Target, the FeS cluster biogenesis domain-containing protein from Clostridia: MKVIASREAIEYLKDYLKDKEKNAVRFQLCEVCCGTAEMEMVYDRQKDDDECYELEGIKFVASKDFSFLVGNVYIEKTEHGVDIKKNYNY
Starting binder, a 120-residue nanobody: QVQLQESGGGLVQAGGSLRLSCAASGSISDIYAMDWDRQAPGKQRELVATIFRDGSIRYADSVKGRFTISRDNAKNTVYLQMNSLKPEDTAVYYCNAYYFDEDGRLKAYWGQGTQVTVSS

The two are predicted to dock like this:
């Protein structure tokens, strides 16, 4: 698991997370419907079973069972936050 | 939409073998990875084995050396050969497929599962 981000996304995350108990960005699968899921980013605490990638003081985490599926992630700033723009694995 | 059909489950004595199959069909453009996971009653779902589009493979420590994942690209089918089965391997086994959508977001599909029961 590796993360890169636009300057704007990094600045947003640093400001948003600096005073939060949930100070990491978690990648996880979220079930959508009927045997399907999609990857999402949520704010969470780092946990003991996490793989962690640190980018400019920002912690990006995923469980060890999921982190190998995350691959390489590019994150951009959106109107109200950040989102995944592209994974480098394809 | 992707459909996954698992087969090959059943009842087997400890030390025995089973081969699971997972056929993928439907609107498949590019599958990034397929894997098997399993869930025993009252336990969390756990990863068993993953095969990636580039042919790289990963196993859970609990099955390494006993289970083998493989793929037939012509049939869009993934297999799990399970040898030296133990009662602890008893679970519903699910096939999963992963792909990236046009926005780069990881999507996952899974089937209804196939029961594997290993008696002592």
């Amino acid at each position: 698991m590796k993360v890169i981000a636009s300057r704007e996304a990094i600045e947003y995350l640093k400001d948003y997370l600096k005073d939060k108990e949930k100070n990491a960005v978690r990648f996880q699968l979220c079930e959508v419907c009927c045997g399907t899921a999609e990857m999402e980013m949520v704010y969470d605490r780092q946990k003991d079973d996490d793989e962690c990638y640190e980018l400019e003081g920002i912690k990006f985490v995923a469980s060890k069972d999921f982190s190998f599926l995350v691959g390489n992630v590019y994150i951009e700033k959106t109107e109200h936050g950040v989102d995944i723009k592209k994974n480098y694995n394809y | 939409q992707v459909q996954l059909q698992e087969s090959g489950g059943g009842l087997v004595q400890a030390g025995g073998s089973l081969r699971l199959s997972c056929a993928a069909s439907g609107s498949i453009s590019d599958i990034y990875a397929m894997d098997w996971d399993r869930q025993a009653p009252g336990k969390q779902r756990e990863l068993v084995a993953t095969i990636f589009r580039d042919g790289s493979i990963r196993y859970a420590d609990s099955v390494k050396g006993r289970f083998t994942i493989s793929r037939d690209n012509a049939k869009n089918t993934v297999y799990l050969q399970m040898n030296s089965l133990k009662p602890e391997d008893t679970a519903v086994y699910y096939c999963n497929a992963y792909y990236f959508d046009e926005d780069g977001r990881l999507k996952a599909y899974w089937g209804q599962g196939t029961q594997v029961t290993v008696s002592s």

Where does the binder sit? On the target, the modelled site joins a helical stretch (K64, D65, F66, F68, L69, V70) to neighboring strands and loops, including E31, G35 to M39, D83 to K85, and N87 to Y90. It mixes greasy side chains with charged ones. On the binder, L47, T50, F52 and R58 lie against F68, while Y32 and Y98 pack on L69. The third loop, CDR3, supplies most of the rest: F100 meets N87 and Y90, L106 sits among M39, F66 and L69, R105 pairs with D83, and K107 pairs with E38. Binder residues are numbered straight along the chain, not by an antibody scheme.

How far can the answers below be trusted? The structures and the verdicts on binding alike are computed by a structure prediction model, and no experiment has confirmed them.

If F100W were made in CDR3, would predicted binding to the target suffer?

No, it would improve, and W100 joins the current lead. F100 packs on the target's N87 and Y90. W100 keeps N87, gives up Y90, and reaches M39 and V70. The larger aromatic surface probably suits those two greasy side chains. Y32 also gains a side-chain H-bond to the backbone of L69, although R105 loses its contacts with E38 and M39.

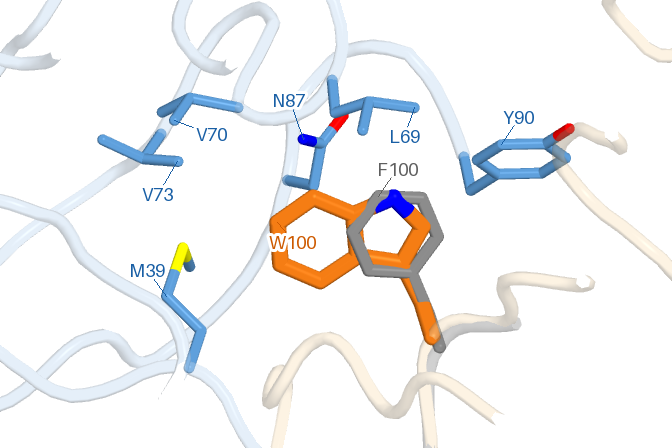
F100W, with the old side chain in gray, the new one in orange, and target residues including M39, V70, N87 and Y90 in blue. Dashes in these pictures mark polar contacts in a single prediction; the discussion ignores those that don't recur across predictions.

Is the pair Y32V and W100N, in CDR1 and CDR3, predicted to be a gain-of-affinity change?

No, it sharply reduces predicted affinity, so the current lead stays. In the lead, Y32 packs on L69 and bonds to its backbone, while W100 covers M39, V70 and N87. With V32 and N100, the model no longer places either residue with confidence. Two aromatic side chains disappear at once, which likely costs much of the grip, but the pair can't show which loss matters more.

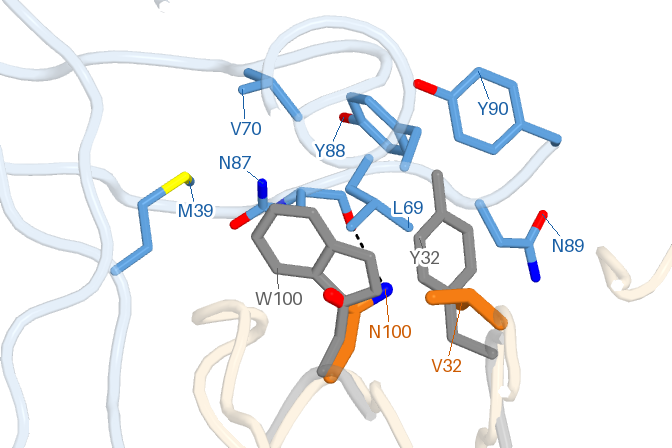
W100N and Y32V, shown with target residues including M39, L69, V70 and N87.

Is predicted binding gained or reduced with S56P in CDR2 plus D103E in CDR3?

Neither; it's about unchanged, and the lead is kept as it was. S56 has no steady target contact, and neither does P56. D103 only grazes I84 and K85, whereas E103 forms an H-bond to K85 through its own backbone. Against that, R105 loses its salt bridge with D83. The gain and the loss may offset each other.

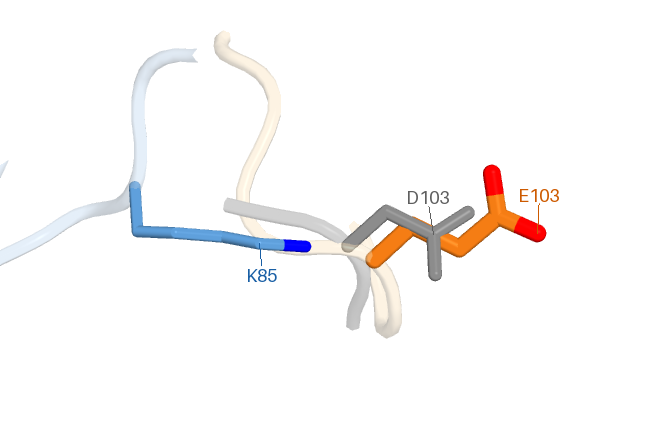
D103E, shown with target residue K85.

I'd welcome your opinion on whether F52L, in CDR2, together with D103E pushes the predicted affinity up or down.

Neither direction, it seems; the candidate roughly ties with the current lead, which stays in place. F52 packs on the target's F68, and L52 does the same. Both side chains are hydrophobic, which probably makes the exchange easy to absorb. E103 grazes I84 and K85 just as D103 does. T50 and S56 pick up contact with F68, and R58 with K64, yet these additions bring no clear predicted benefit.

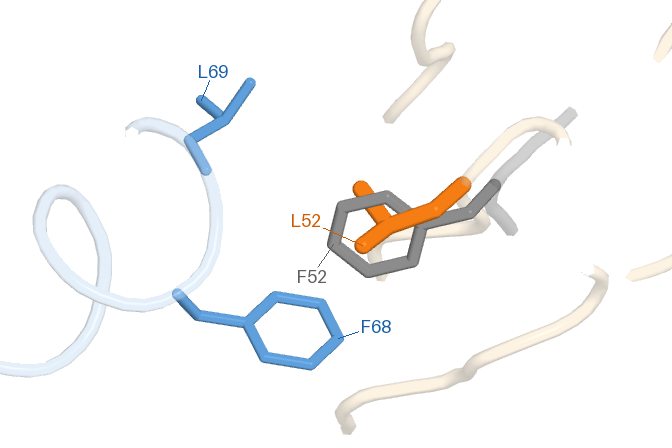
F52L, shown with target residues F68 and L69.

Should I expect Y32F to leave predicted binding intact, or change it?

Change it, for the worse; the current lead keeps Y32. That tyrosine packs on L69 and its side chain bonds to the L69 backbone. F32 has no hydroxyl, so the H-bond goes, and it only brushes L69. L47 and T50 gain packing on F68, but this doesn't appear to make up the difference.

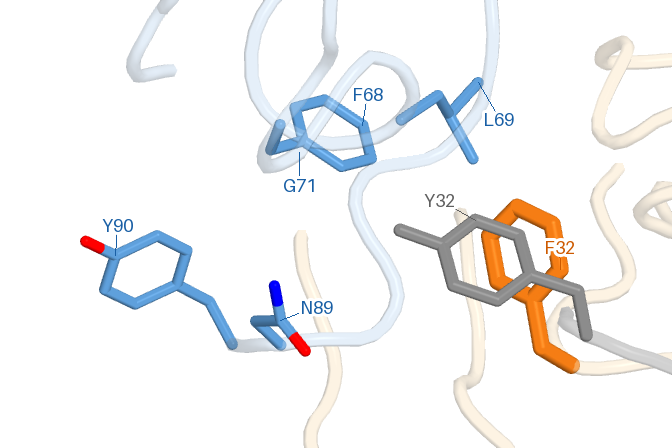
Y32F, shown with target residues including F68, L69 and Y90.

Does Y32H bring about stronger predicted binding than that of the current lead?

No, predicted binding weakens, and Y32 remains. H32 loses the H-bond to the backbone of L69 and is left with only marginal contact there. A smaller, more polar ring is probably a poorer partner for a leucine.

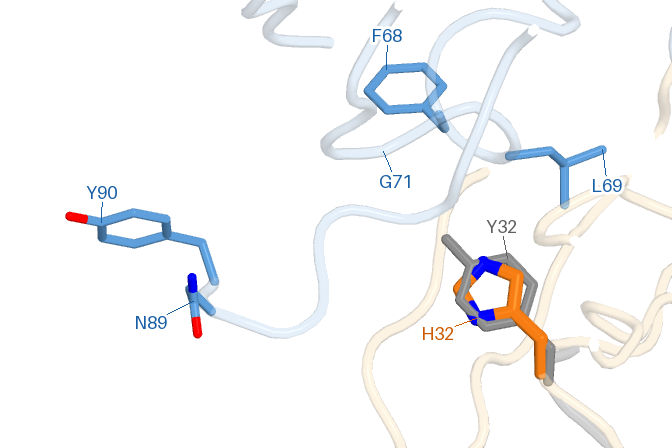
Y32H, shown with target residues including F68, L69 and Y90.

If R58P in CDR2 and W100V in CDR3 were made together, would predicted binding suffer?

Yes, it would suffer, and neither substitution is carried forward. R58 packs on F68, which P58 hardly reaches. W100 leaves M39, V70 and N87 behind when it becomes V100, which packs on K86 and Y88 instead. New contacts with K86 also appear from Y32 and G104, while L106 loses F66. Valine offers far less surface than tryptophan, a likely handicap, but the two changes can't be separated here.

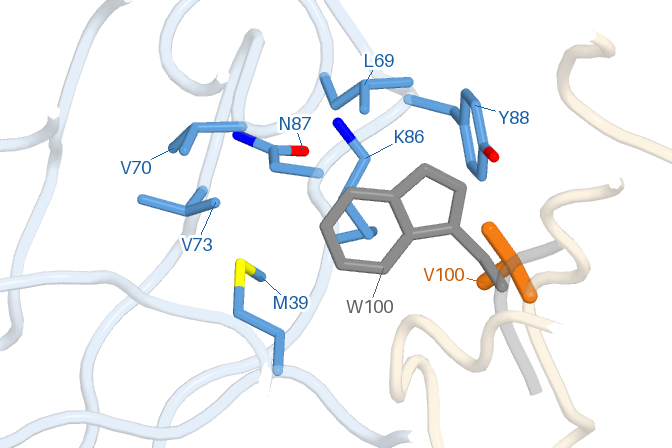
W100V, shown with target residues including M39, V70, N87 and Y88.

Is Y99R plus D103E, both in CDR3, predicted to be a gain-of-affinity change?

Yes, predicted affinity improves, and the current lead now carries R99 and E103 along with W100. The contacts don't explain why. Neither Y99 nor R99 holds a steady target contact, and E103 merely grazes I84, where D103 grazed I84 and K85. D103E was also present in two candidates that came out level, which hints that Y99R matters, but Y99R is never tried alone.

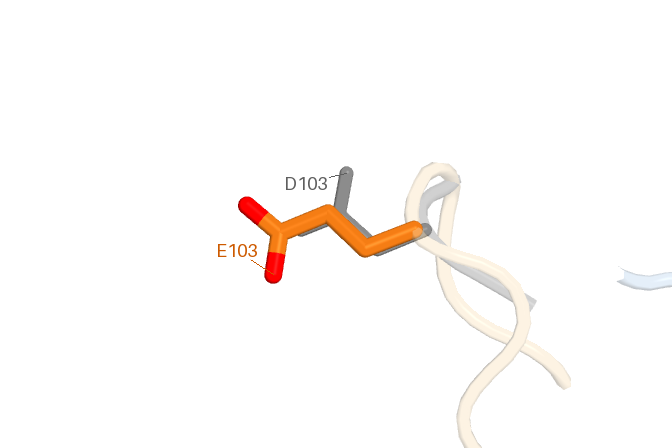
D103E, with no target residue close enough to be drawn.

Is predicted binding gained or reduced with D101N and L106K in CDR3?

Reduced, and heavily; the lead is untouched. D101 has no steady target contact, but L106 is central: it packs on M39, F66 and L69 and shares a backbone-to-backbone H-bond with M39. In the candidate, neither N101 nor K106 is placed with confidence. A charged lysine is probably ill suited to that greasy pocket, though D101N may also contribute.

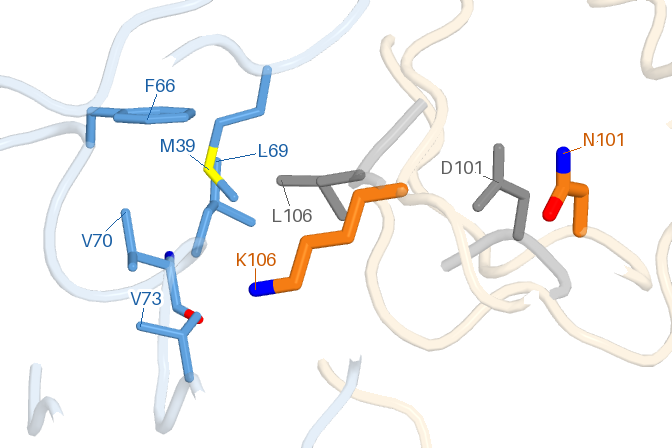
L106K and D101N laid onto the earlier design's pose, with target residues including M39, F66 and L69.

I'd welcome your opinion on whether Y32H, now made in the lead with R99 and E103, pushes predicted affinity up or down.

Down, so Y32 stays once more. Here Y32 packs on L69. H32 turns to N89 and Y90 instead, bonding to Y90 through both its side chain and its backbone, while W100 loses V73. The new polar contacts seem not to repay the lost packing on L69.

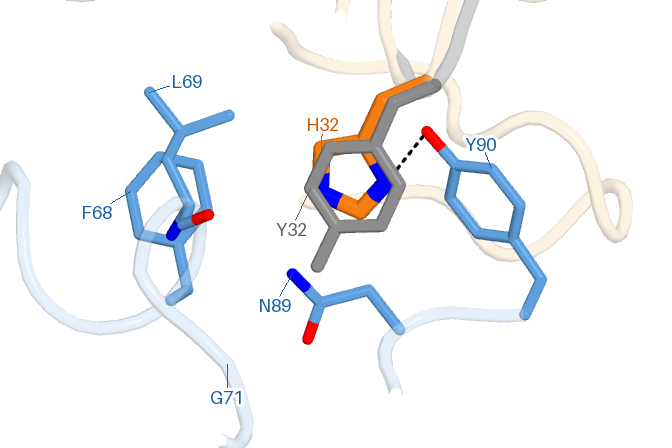
Y32H in the updated lead, shown with target residues including L69, N89 and Y90.

Should I expect F52T in CDR2 with K107R in CDR3 to leave predicted binding intact, or change it?

Change it, for the worse; F52 and K107 are retained. T52 still packs on F68, as F52 does. K107 both packs on E38 and forms a salt bridge with it, but R107 keeps only the packing. L106 also loses L69, despite new contacts from T50 and S56 to F68 and from R58 to K64. The lost charge pairing is a plausible cause, but the smaller, more polar T52 could be another.

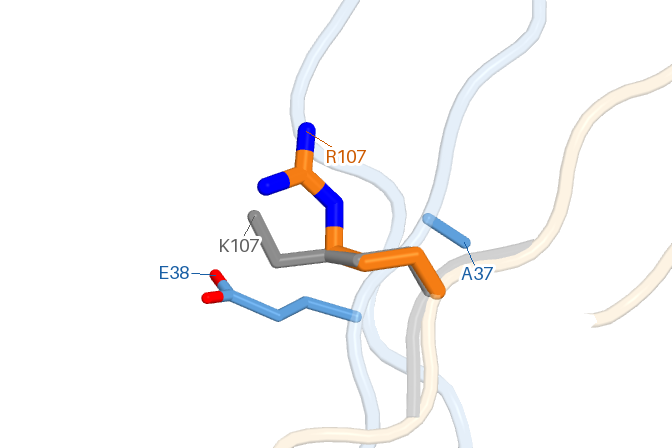
K107R, shown with target residues A37 and E38.

Does D35S in CDR1 plus F52L in CDR2 bring about stronger predicted binding than that of the current lead?

Yes, stronger predicted binding results, and S35 and L52 enter the lead. D35 grazes L69, while S35 has no steady contact. L52 keeps the packing on F68. Around them, L47 gains L69 and T50 gains both F68 and L69, though L106 gives up L69. Removing a negative charge near a leucine may help, but the pair doesn't isolate D35S.

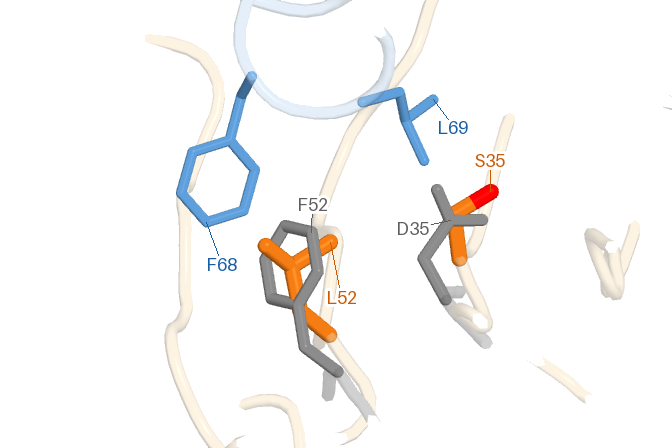
F52L and D35S, shown with target residues F68 and L69.

If L52F and W100F were made, returning both positions to their starting residues, would predicted binding suffer?

Yes, it would suffer badly, so L52 and W100 stay. W100 now packs on M39, V70, V73, N87, N89 and Y90; F100 only skims L69 and V70. F52 reaches both F68 and L69, but Y32 loses its H-bond to the L69 backbone, and L47 and T50 lose L69. The shrunken aromatic surface at position 100 is a likely contributor, though the joint change leaves the shares unsettled.

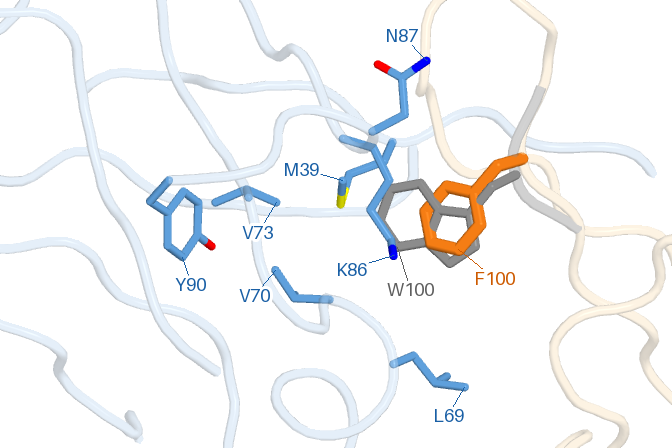
W100F, shown with target residues including M39, V70, V73, N87 and Y90.

Is Y32W with K107R predicted to be a gain-of-affinity change?

No, it reduces predicted affinity, and the lead doesn't move. W32 keeps the H-bond to the backbone of L69, but its packing shifts from L69 and N89 to N89 and Y90. R107 keeps the salt bridge with E38 but loses the packing. Tryptophan's bulk may fit less well beside L69, though either substitution could be responsible.

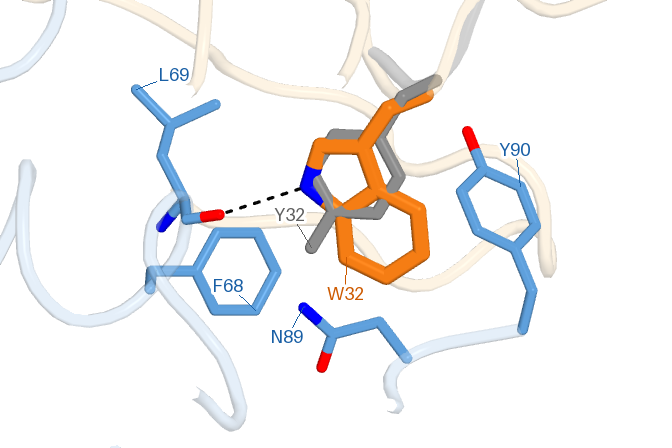
Y32W, shown with target residues F68, L69, N89 and Y90.

Is predicted binding gained or reduced with S56F and R58L, both in CDR2?

Reduced, by a large margin; S56 and R58 are kept. F56 packs on F68, just as S56 does. R58 packs on K64, D65 and F68, forms a salt bridge with D65 and bonds to the backbone of K64, whereas L58 keeps only F68. Leucine has no charge to offer D65, a probable cost. Contacts to L69 from Y32, L47 and T50 fade as well.

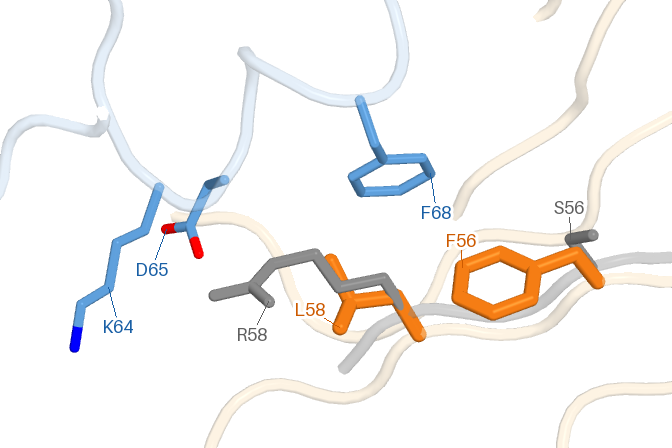
R58L and S56F, shown with target residues K64, D65 and F68.

I'd welcome your opinion on whether S56F with L106W pushes predicted affinity up or down.

Neither direction, it seems; it comes out about level, and the lead stands. F56 again packs on F68. W106 keeps M39 and F66 and adds L29 and E38, but the backbone H-bond with M39 is lost. W100 shifts too, trading M39 and N87 for I84, K85 and K86. A large hydrophobic side chain at 106 is apparently tolerable in this pairing.

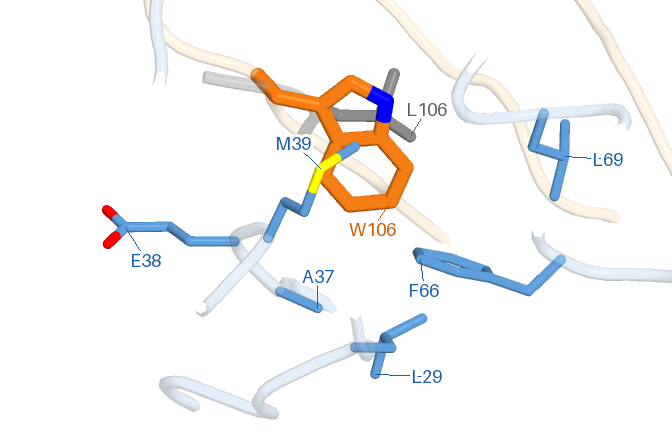
L106W, shown with target residues including L29, E38, M39 and F66.

Should I expect Y98N in CDR3 to leave predicted binding intact, or change it?

Change it, much for the worse; Y98 remains. Y98 packs on L69, and N98 scarcely reaches it. L47 and T50 lose L69 as well, and R58 loses K64. This substitution is made alone, so the predicted drop belongs to it. A small polar side chain probably can't replace the tyrosine's aromatic packing.

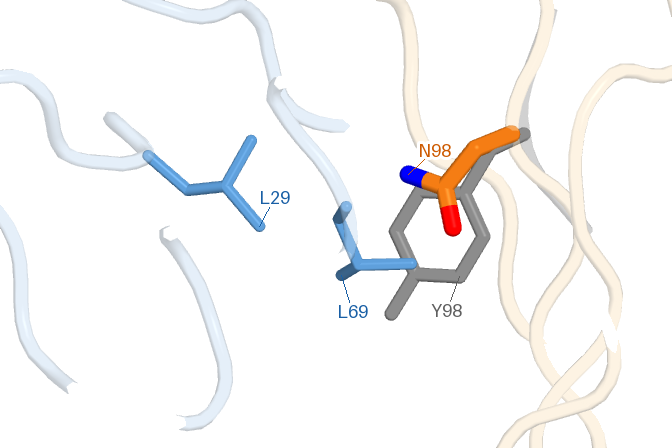
Y98N, shown with target residues L29 and L69.

Which design comes out best overall? The last lead, carrying D35S, F52L, Y99R, F100W and D103E, is predicted to bind far better than the starting binder: QVQLQESGGGLVQAGGSLRLSCAASGSISDIYAMSWDRQAPGKQRELVATILRDGSIRYADSVKGRFTISRDNAKNTVYLQMNSLKPEDTAVYYCNAYRWDEEGRLKAYWGQGTQVTVSS

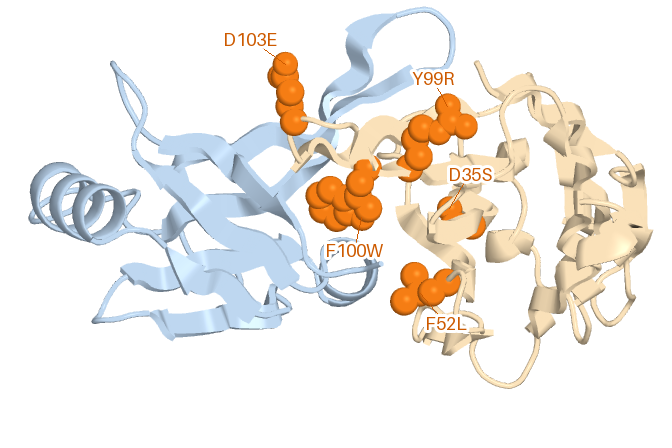
The whole final complex, with the target in pale blue, the binder in pale orange, and the side chains that differ from the start as orange spheres.

What, then, does this target want from a binder? The predictions favor aromatic side chains around L69 and the neighboring greasy patch. At 32, tyrosine is preferred: F and H fall short alone, W and V in pairs, and none keeps firm packing on L69. At 98, tyrosine also looks important, and asparagine is best avoided. At 100, tryptophan beats phenylalanine in a direct swap, and the paired changes to N, V and F all fare worse.

Position 106 appears to need a hydrophobic side chain against M39 and F66; leucine serves, tryptophan is tolerated in one pair, and lysine is a poor prospect. At 52, leucine or phenylalanine can cover F68.

Charge matters at the edges. R58 faces D65, and both candidates that replace it do worse, though always with a partner change. K107 faces E38, and arginine there appears only in weaker pairs, so lysine is the safer choice. R105 to D83 looks useful but is never tested directly. The benefits seen with D35S and Y99R are worth keeping as leads to test singly, not as settled rules.